Researcher: The target is a stress responsive A/B barrel domain protein from Pseudomonadota: MIEHCVFIRFQDDVVPEKCLQLVQAFEDLQGQMDGLVSISAGHNTPFEAKSHGFEYGFIARFTSNKALLAYQADPRHQVLGAALVAHAQGGLDGIFVFDLAHS

The starting nanobody, numbered sequentially, is: QVQLVESGGGLVQAGGSLRLSCAASGYTSGIQMMGWFRQAPGKEREGVAAMYFKNGLELYADSVKGRFTISRDKGKNTVYLQMDSLKPEDTATYYCAAFLNSKSVKDKIQWGQGTQVTVSS

Folding the sequences together gives this model.
């Protein structure tokens, strides 16, 4: 199992409603790909104030590395990912990715 | 099935404008999103712009944000890409895509045949 964690530091001019819409659009990939178990999108609950500006994101669960690679190559993911980069502060620098492998 | 027909490509000088259109026909009720991809020779196909039909969310690649505008004709499943301030690096074959949320089409993406855009310096 792989938890694909993607968190975004959006540009200051992107309003909270749009930030949430951009990450929630990834939830529509659920049920569309083999080996994609679930996607959950949302915002940080800033109780510890340790997010470093990464206030929005999603977690996608995959059965394997092969499933994650197929997801990354999917044309729907490509347009959604391009939109995250276009709205992220500093482009790719505003996108944090952590792939947690577990059993 | 859904059929997609692109139009509006051509040759234009840098700084110029073009408007692409894509008309969807057939079983269009299952379309969740429509958008534009492009592929230059020797490069991978890349997403350019898309629109979600349910809420009107507009998606743009960074390379075209502020220069390109996607829009939809209400009552028809036709999307447009207004391309302004064109650059030679925008030269590519542009493809329309429709993304369907239907079990009978199962993860199927319908592609247009493509339209050539050439931007000369």
């Amino acid at each position: 199992m792989i938890e694909h964690c993607v968190f975004i530091r959006f540009q200051d001019d992107v309003v909270p409603e749009k930030c949430l819409q951009l990450v929630q659009a990834f939830e529509d990939l659920q049920g569309q790909m083999d080996g994609l178990v679930s996607i959950s999108a949302g915002h940080n609950t800033p109780f510890e104030a340790k997010s470093h500006g990464f206030e929005y994101g999603f977690i996608a669960r995959f059965t394997s590395n092969k499933a994650l690679l197929a997801y990354q190559a999917d044309p729907r993911h490509q347009v959604l990912g391009a939109a995250l980069v276009a709205h992220a502060q500093g482009g790719l620098d505003g996108i944090f990715v952590f792939d947690l492998a577990h059993s | 099935q859904v059929q997609l027909v692109e139009s509006g490509g051509g040759l234009v000088q840098a700084g110029g404008s073009l408007r692409l259109s894509c008309a969807a026909s057939g079983y269009t009720s299952g379309i969740q999103m429509m958008g534009w991809f492009r592929q230059a020779p020797g490069k991978e196909r890349e997403g350019v712009a898309a629109m979600y039909f349910k809420n009107g969310l507009e998606l743009y690649a960074d390379s075209v944000k502020g220069r390109f505008t996607i829009s939809r004709d209400k009552g028809k499943n036709t999307v447009y890409l207004q391309m302004d301030s064109l650059k030679p690096e925008d030269t590519a074959t542009y493809y329309c895509a429709a993304f369907l949320n239907s079990k009978s089409v199962k993860d199927k993406i319908q592609w247009g045949q493509g339209t050539q855009v050439t931007v000369s310096s």

Modeller: Every structure and change in binding here is predicted, not measured.

Researcher: The first mutant combines Leu57Ile and Asn101Arg. In the binder's CDR2, Leu57 rests against target Lys18 and Gln21; in CDR3, Asn101 hydrogen-bonds to target Gln32. Does this cost any binding?

Modeller: Yes, a loss is predicted, with no reliable pose. Arginine may be too long to reproduce asparagine's bond, though either mutation could be responsible.

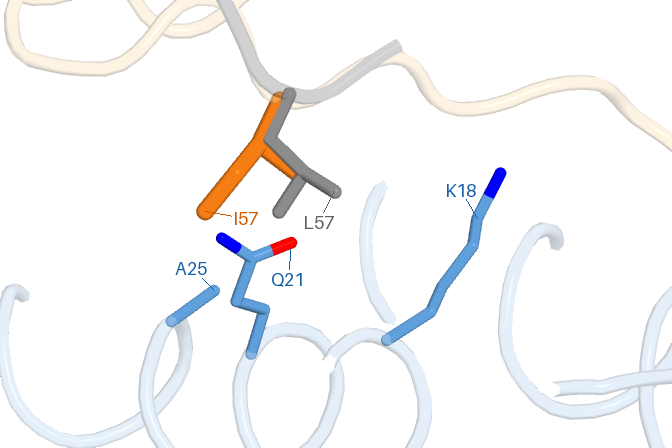
Leu57Ile, overlaid on the parent's pose, near target Lys18, Gln21 and Ala25, with the old side chain gray, the new orange and the target blue. The close-ups each come from a single predicted structure, whose polar contacts are dashed; the text counts only contacts that most of the models share.

Researcher: Next are Gln32Gly and Leu57Thr. The binder's own Gln32, in CDR1, touches target Asp28 and hydrogen-bonds to Arg76. Might this mutant bind more poorly?

Modeller: Yes, poorer binding is expected, and its placement is uncertain. Glycine cannot make that side-chain bond, and threonine offers less nonpolar surface than leucine.

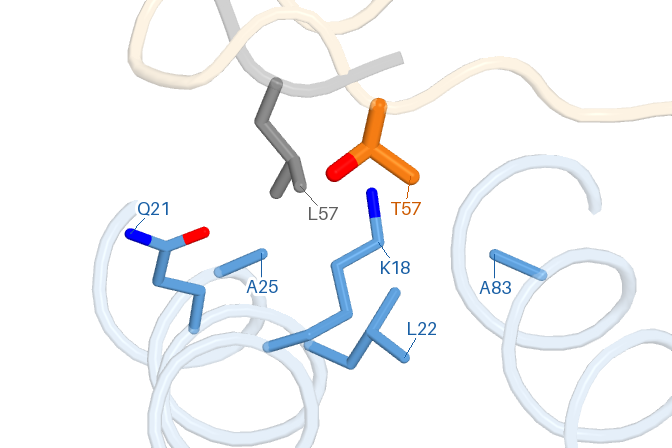
Leu57Thr near target Lys18, Gln21 and Leu22.

Researcher: Lys54, in CDR2, forms a salt bridge with target Asp28. True or false: with Lys54Arg and Asn101His, binding falls below the parent's.

Modeller: True, as modelled, and no clear pose emerges. Arginine keeps the charge, so its shape, or histidine's bulkier ring, may be the problem.

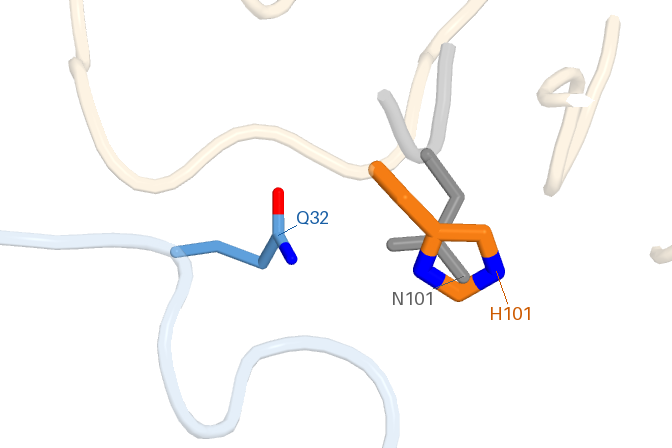
Asn101His beside target Gln32.

Researcher: Also in CDR2, Tyr52 lies against target Ala25 and Asp28, hydrogen-bonding to Ala25's backbone, while Leu59 covers Val79, Leu80 and Ala83. Is Tyr52Gly with Leu59Ile a gain or a loss?

Modeller: A predicted loss, without a dependable structure. Glycine may loosen the loop, and isoleucine's branching may fit that hydrophobic patch poorly.

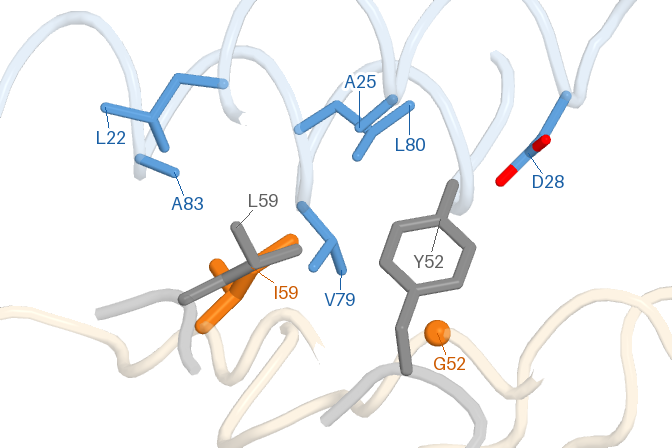
Leu59Ile and Tyr52Gly with target Ala25, Asp28, Val79, Leu80 and Ala83.

Researcher: Ala50, in CDR2, sits against target Val79. How does Ala50Leu with Lys54Asn change affinity?

Modeller: It is predicted to fall, and the docking is unresolved. Leucine may crowd Val79, and neutral asparagine cannot form the salt bridge.

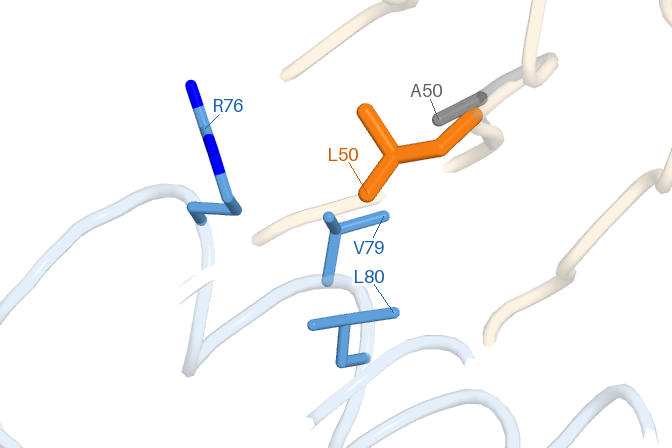
Ala50Leu, overlaid on the parent's pose, near target Arg76, Val79 and Leu80.

Researcher: Phe99, in CDR3, leans on target Pro75 and Arg76. Does Phe99Asp with Leu57Ile cost anything?

Modeller: Yes, computed binding drops, with no trustworthy pose. Aspartate could in principle pair with arginine, but probably cannot replace the ring's broad packing surface.

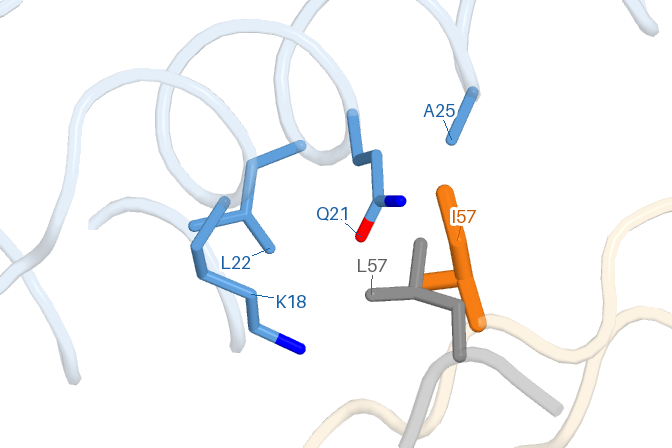
Leu57Ile near target Lys18, Gln21 and Leu22.

Researcher: Ala50Ser and Phe99Ile alter the contacts with target Val79, Pro75 and Arg76. Should we expect poorer binding?

Modeller: Yes, that is the prediction, and the complex is poorly defined. Serine would put a hydroxyl beside a hydrophobic residue, while isoleucine lacks phenylalanine's flat face.

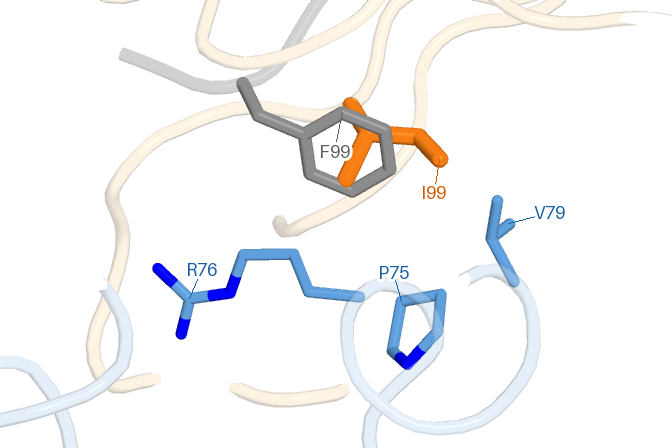
Phe99Ile with target Pro75, Arg76 and Val79.

Researcher: True or false: replacing both rings, through Tyr52Leu and Phe99Ile, weakens binding.

Modeller: True in the model, which finds no firm placement. Both mutants carrying Phe99Ile lose ground, so Tyr52Leu need not be the cause.

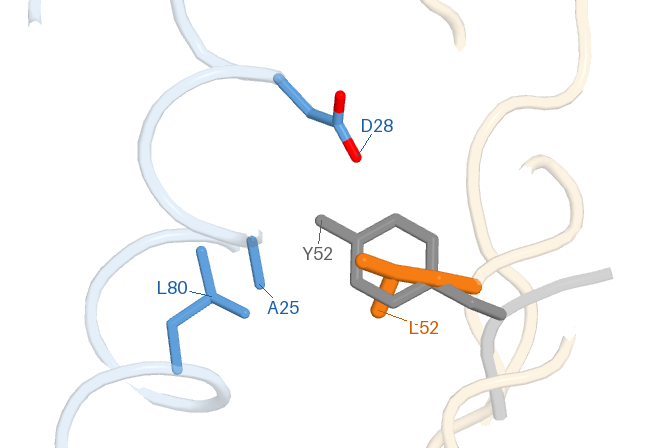
Tyr52Leu near target Ala25, Asp28 and Leu80.

Researcher: Asp107, in CDR3, only grazes target Gln32 and Met33. Is Asp107Asn with Lys54Arg a gain or a loss?

Modeller: A computed loss, with an uncertain pose. Lys54Arg recurs here, hinting that target Asp28 prefers lysine, though the mutation is not isolated.

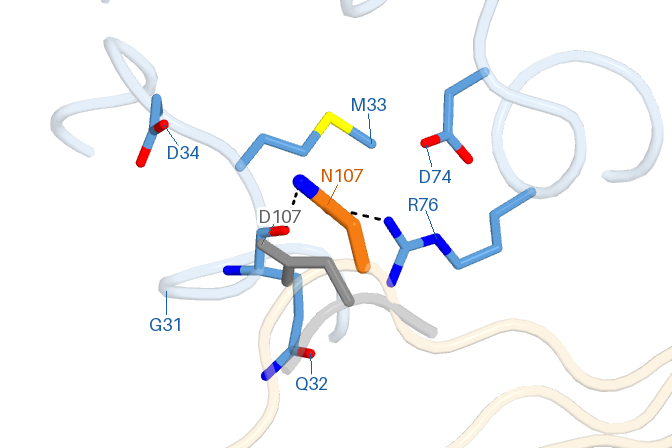
Asp107Asn near target Gln32, Met33 and Asp34.

Researcher: Ile109, in CDR3, touches target Pro75. How does Ile109Tyr with Leu59Phe change affinity?

Modeller: It probably lowers it, and no convincing complex is predicted. The rings may be too bulky against the helix carrying Pro75 and Val79.

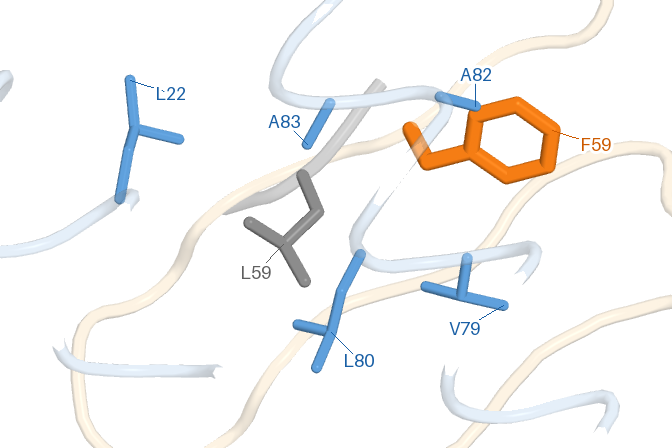
Leu59Phe with target Val79, Leu80 and Ala83.

Researcher: Now Asn101Asp and Lys108Pro, both in CDR3. Asn101 bonds to target Gln32, while Lys108 has no lasting contact. Does this cost binding?

Modeller: No, a gain is predicted, and this becomes the parent. Asp101 keeps the bond, and Pro108 brushes target Arg76. Binder Ser102 gains hydrogen bonds to target Gly31 and Gln32, and binder Glu58's backbone gains one to Lys18. Aspartate preserves asparagine's shape and proline may stiffen the loop, but their contributions cannot be separated.

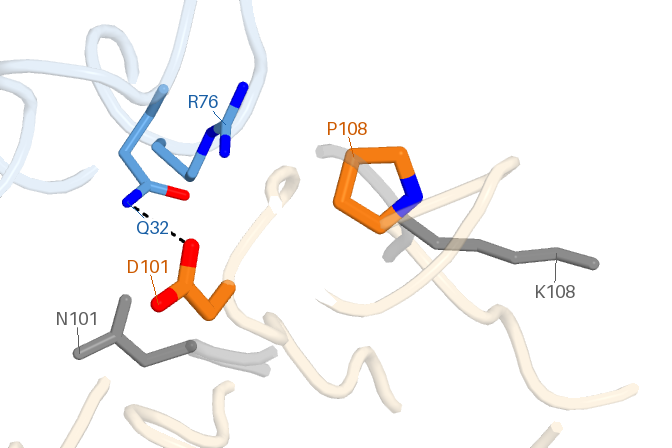
Asn101Asp and Lys108Pro with target Gln32 and Arg76.

Researcher: In this parent, Tyr52 keeps its contacts and also reaches target Leu80; Asp107 makes no steady contact. Might Tyr52Val with Asp107Asn bind more poorly?

Modeller: No, it is predicted to bind far better and becomes the parent. Val52 only skims target Asp28, and Asn107 makes no stable contact. Glu58's bond disappears, as does Ser102's to the backbone of target Gln32. The contacts do not explain the gain. Asp107Asn also appears in an earlier, weaker mutant, so its partner mutation or the parent seems to matter.

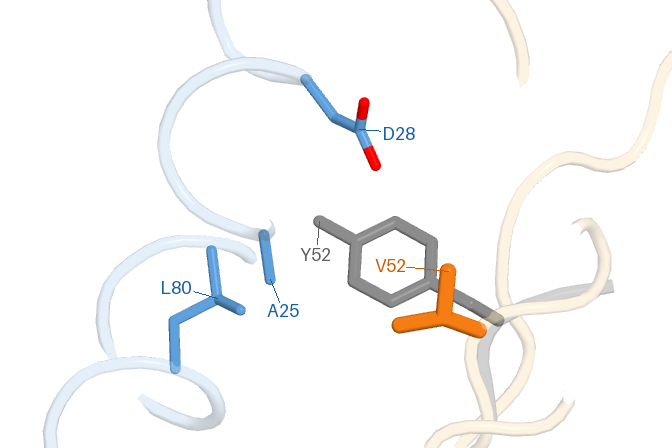
Tyr52Val near target Ala25, Asp28 and Leu80.

Researcher: Leu57 now touches target Lys18, Gln21 and Leu22, and Phe99 still meets Pro75 and Arg76. True or false: Leu57Tyr with Phe99Thr weakens binding.

Modeller: True, and the predicted loss is large, with no reliable pose. Threonine probably covers too little of Phe99's site, and tyrosine may crowd Leu57's.

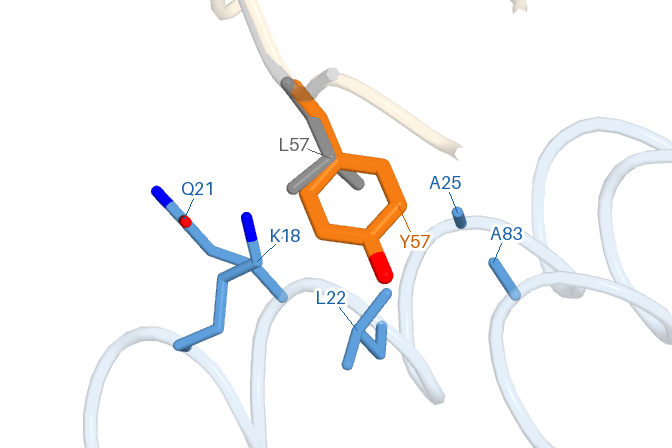
Leu57Tyr, overlaid on the parent's pose, near target Lys18, Gln21 and Leu22.

Researcher: Binder Met33, in CDR1, lies against target Arg76 and Val79. Is Met33Trp with Phe99Leu and the reversal Asp101Asn a gain or a loss?

Modeller: A large predicted loss, with the placement unresolved. Tryptophan may not fit where flexible methionine does, but Phe99's ring and Asp101's charge go too, so the cause is unclear.

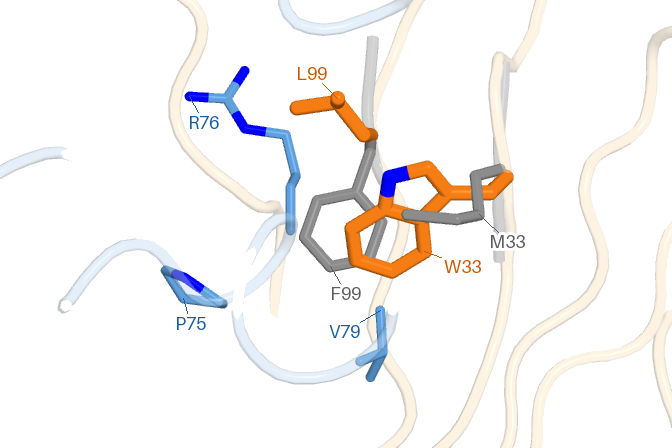
Met33Trp and Phe99Leu, overlaid on the parent's pose, with target Pro75, Arg76 and Val79.

Researcher: Gly56, in CDR2, has no persistent contact. In CDR3, Leu100 grazes target Gln32 and Arg76, while Ser102 hydrogen-bonds to Gly31 and Gln32. How do Gly56Asp, Leu100Val and Ser102Ala together change affinity?

Modeller: They are predicted to raise it, giving a new parent. Asp56 makes no steady contact, and Val100 just brushes target Gln32. Ala102 loses serine's side-chain bonds but retains its backbone bond and packing with that glutamine. The hydroxyl therefore seems dispensable, although the contacts do not account for the gain.

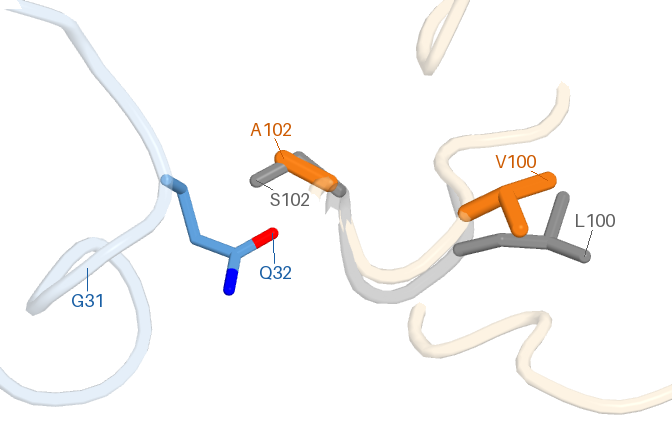
Ser102Ala and Leu100Val with target Gly31 and Gln32.

Researcher: Leu59 still covers target Val79, Leu80 and Ala83, and Pro108 lightly touches Arg76. Does Leu59Met with Pro108Met cost anything?

Modeller: Yes, modelled binding falls sharply, and no pose is dependable. Methionine may fill the patch less snugly than leucine, and removing proline may loosen CDR3.

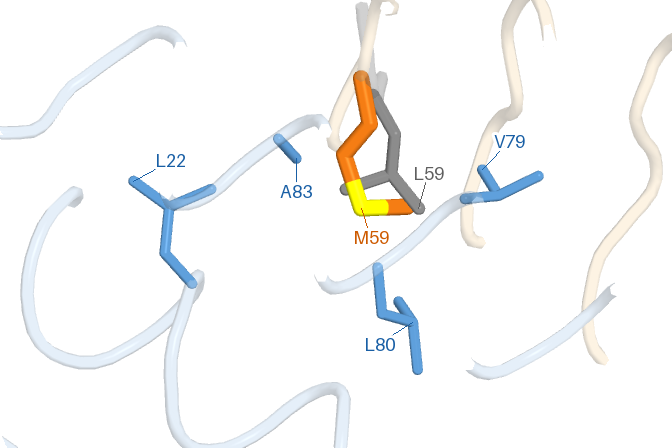
Leu59Met with target Val79, Leu80 and Ala83.

Researcher: Binder Gln32 now only grazes target Gln32, Leu57 rests on Gln21, and CDR3's Lys103 skims Gly31. Might Gln32Asn, Leu57Tyr and Lys103Ala together bind more poorly?

Modeller: Yes, much poorer binding is expected, without a clear pose. Leu57Tyr is a plausible cause, since both mutants carrying it fare far worse, but it never appears alone.

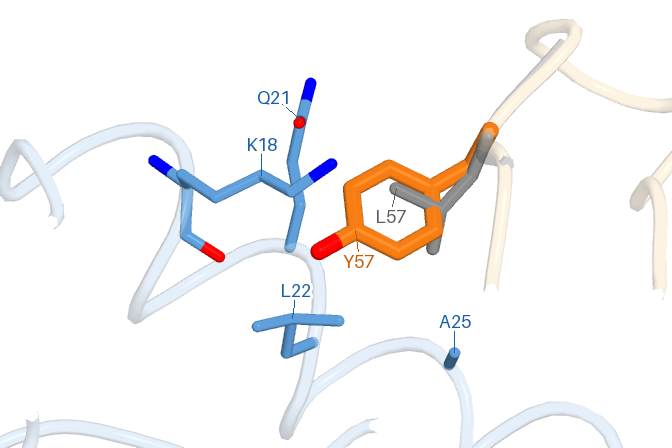
Leu57Tyr, overlaid on the parent's pose, near target Lys18, Gln21 and Leu22.

Researcher: Which design is best overall?

Modeller: The current parent, carrying Tyr52Val, Gly56Asp, Leu100Val, Asn101Asp, Ser102Ala, Asp107Asn and Lys108Pro. Its interface is confidently modelled, and it is predicted to bind far better than the start: QVQLVESGGGLVQAGGSLRLSCAASGYTSGIQMMGWFRQAPGKEREGVAAMVFKNDLELYADSVKGRFTISRDKGKNTVYLQMDSLKPEDTATYYCAAFVDAKSVKNPIQWGQGTQVTVSS

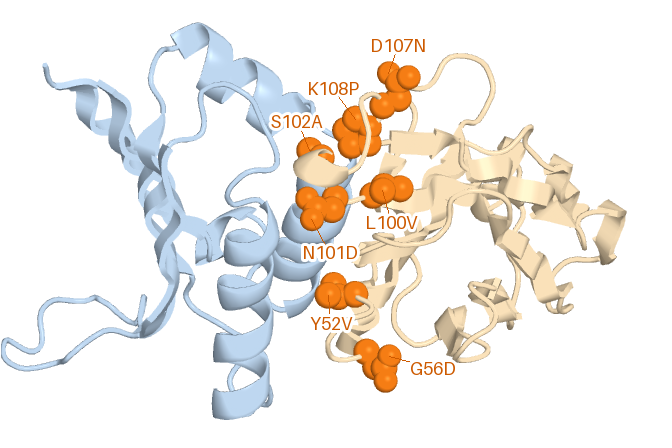
The final complex, with the target pale blue, the binder pale orange and the mutated side chains as orange spheres.

Researcher: What does this target want from a binder?

Modeller: The predictions favor hydrophobic cover for the target helix bearing Pro75, Arg76, Val79, Leu80 and Ala83. The binder supplies aromatic Phe99, flexible Met33, small Ala50 and aliphatic Leu59 and Ile109, backed by framework Phe37 and Trp111. Framework Asp62 and Lys65 meet target Ala86.

Around that core, they favor Leu57 against target Gln21, Lys54 paired with target Asp28, and hydrogen bonds to target Gln32 from Asp101 and the backbone of Ala102. Valine suffices at binder position 52, and proline at 108 may help shape CDR3.

They disfavor removing Phe99's ring, enlarging positions 33, 50, 101 or 109, and replacing Lys54, Leu57 or Leu59, even conservatively. Because every mutant combines mutations, these single-position preferences remain inferences.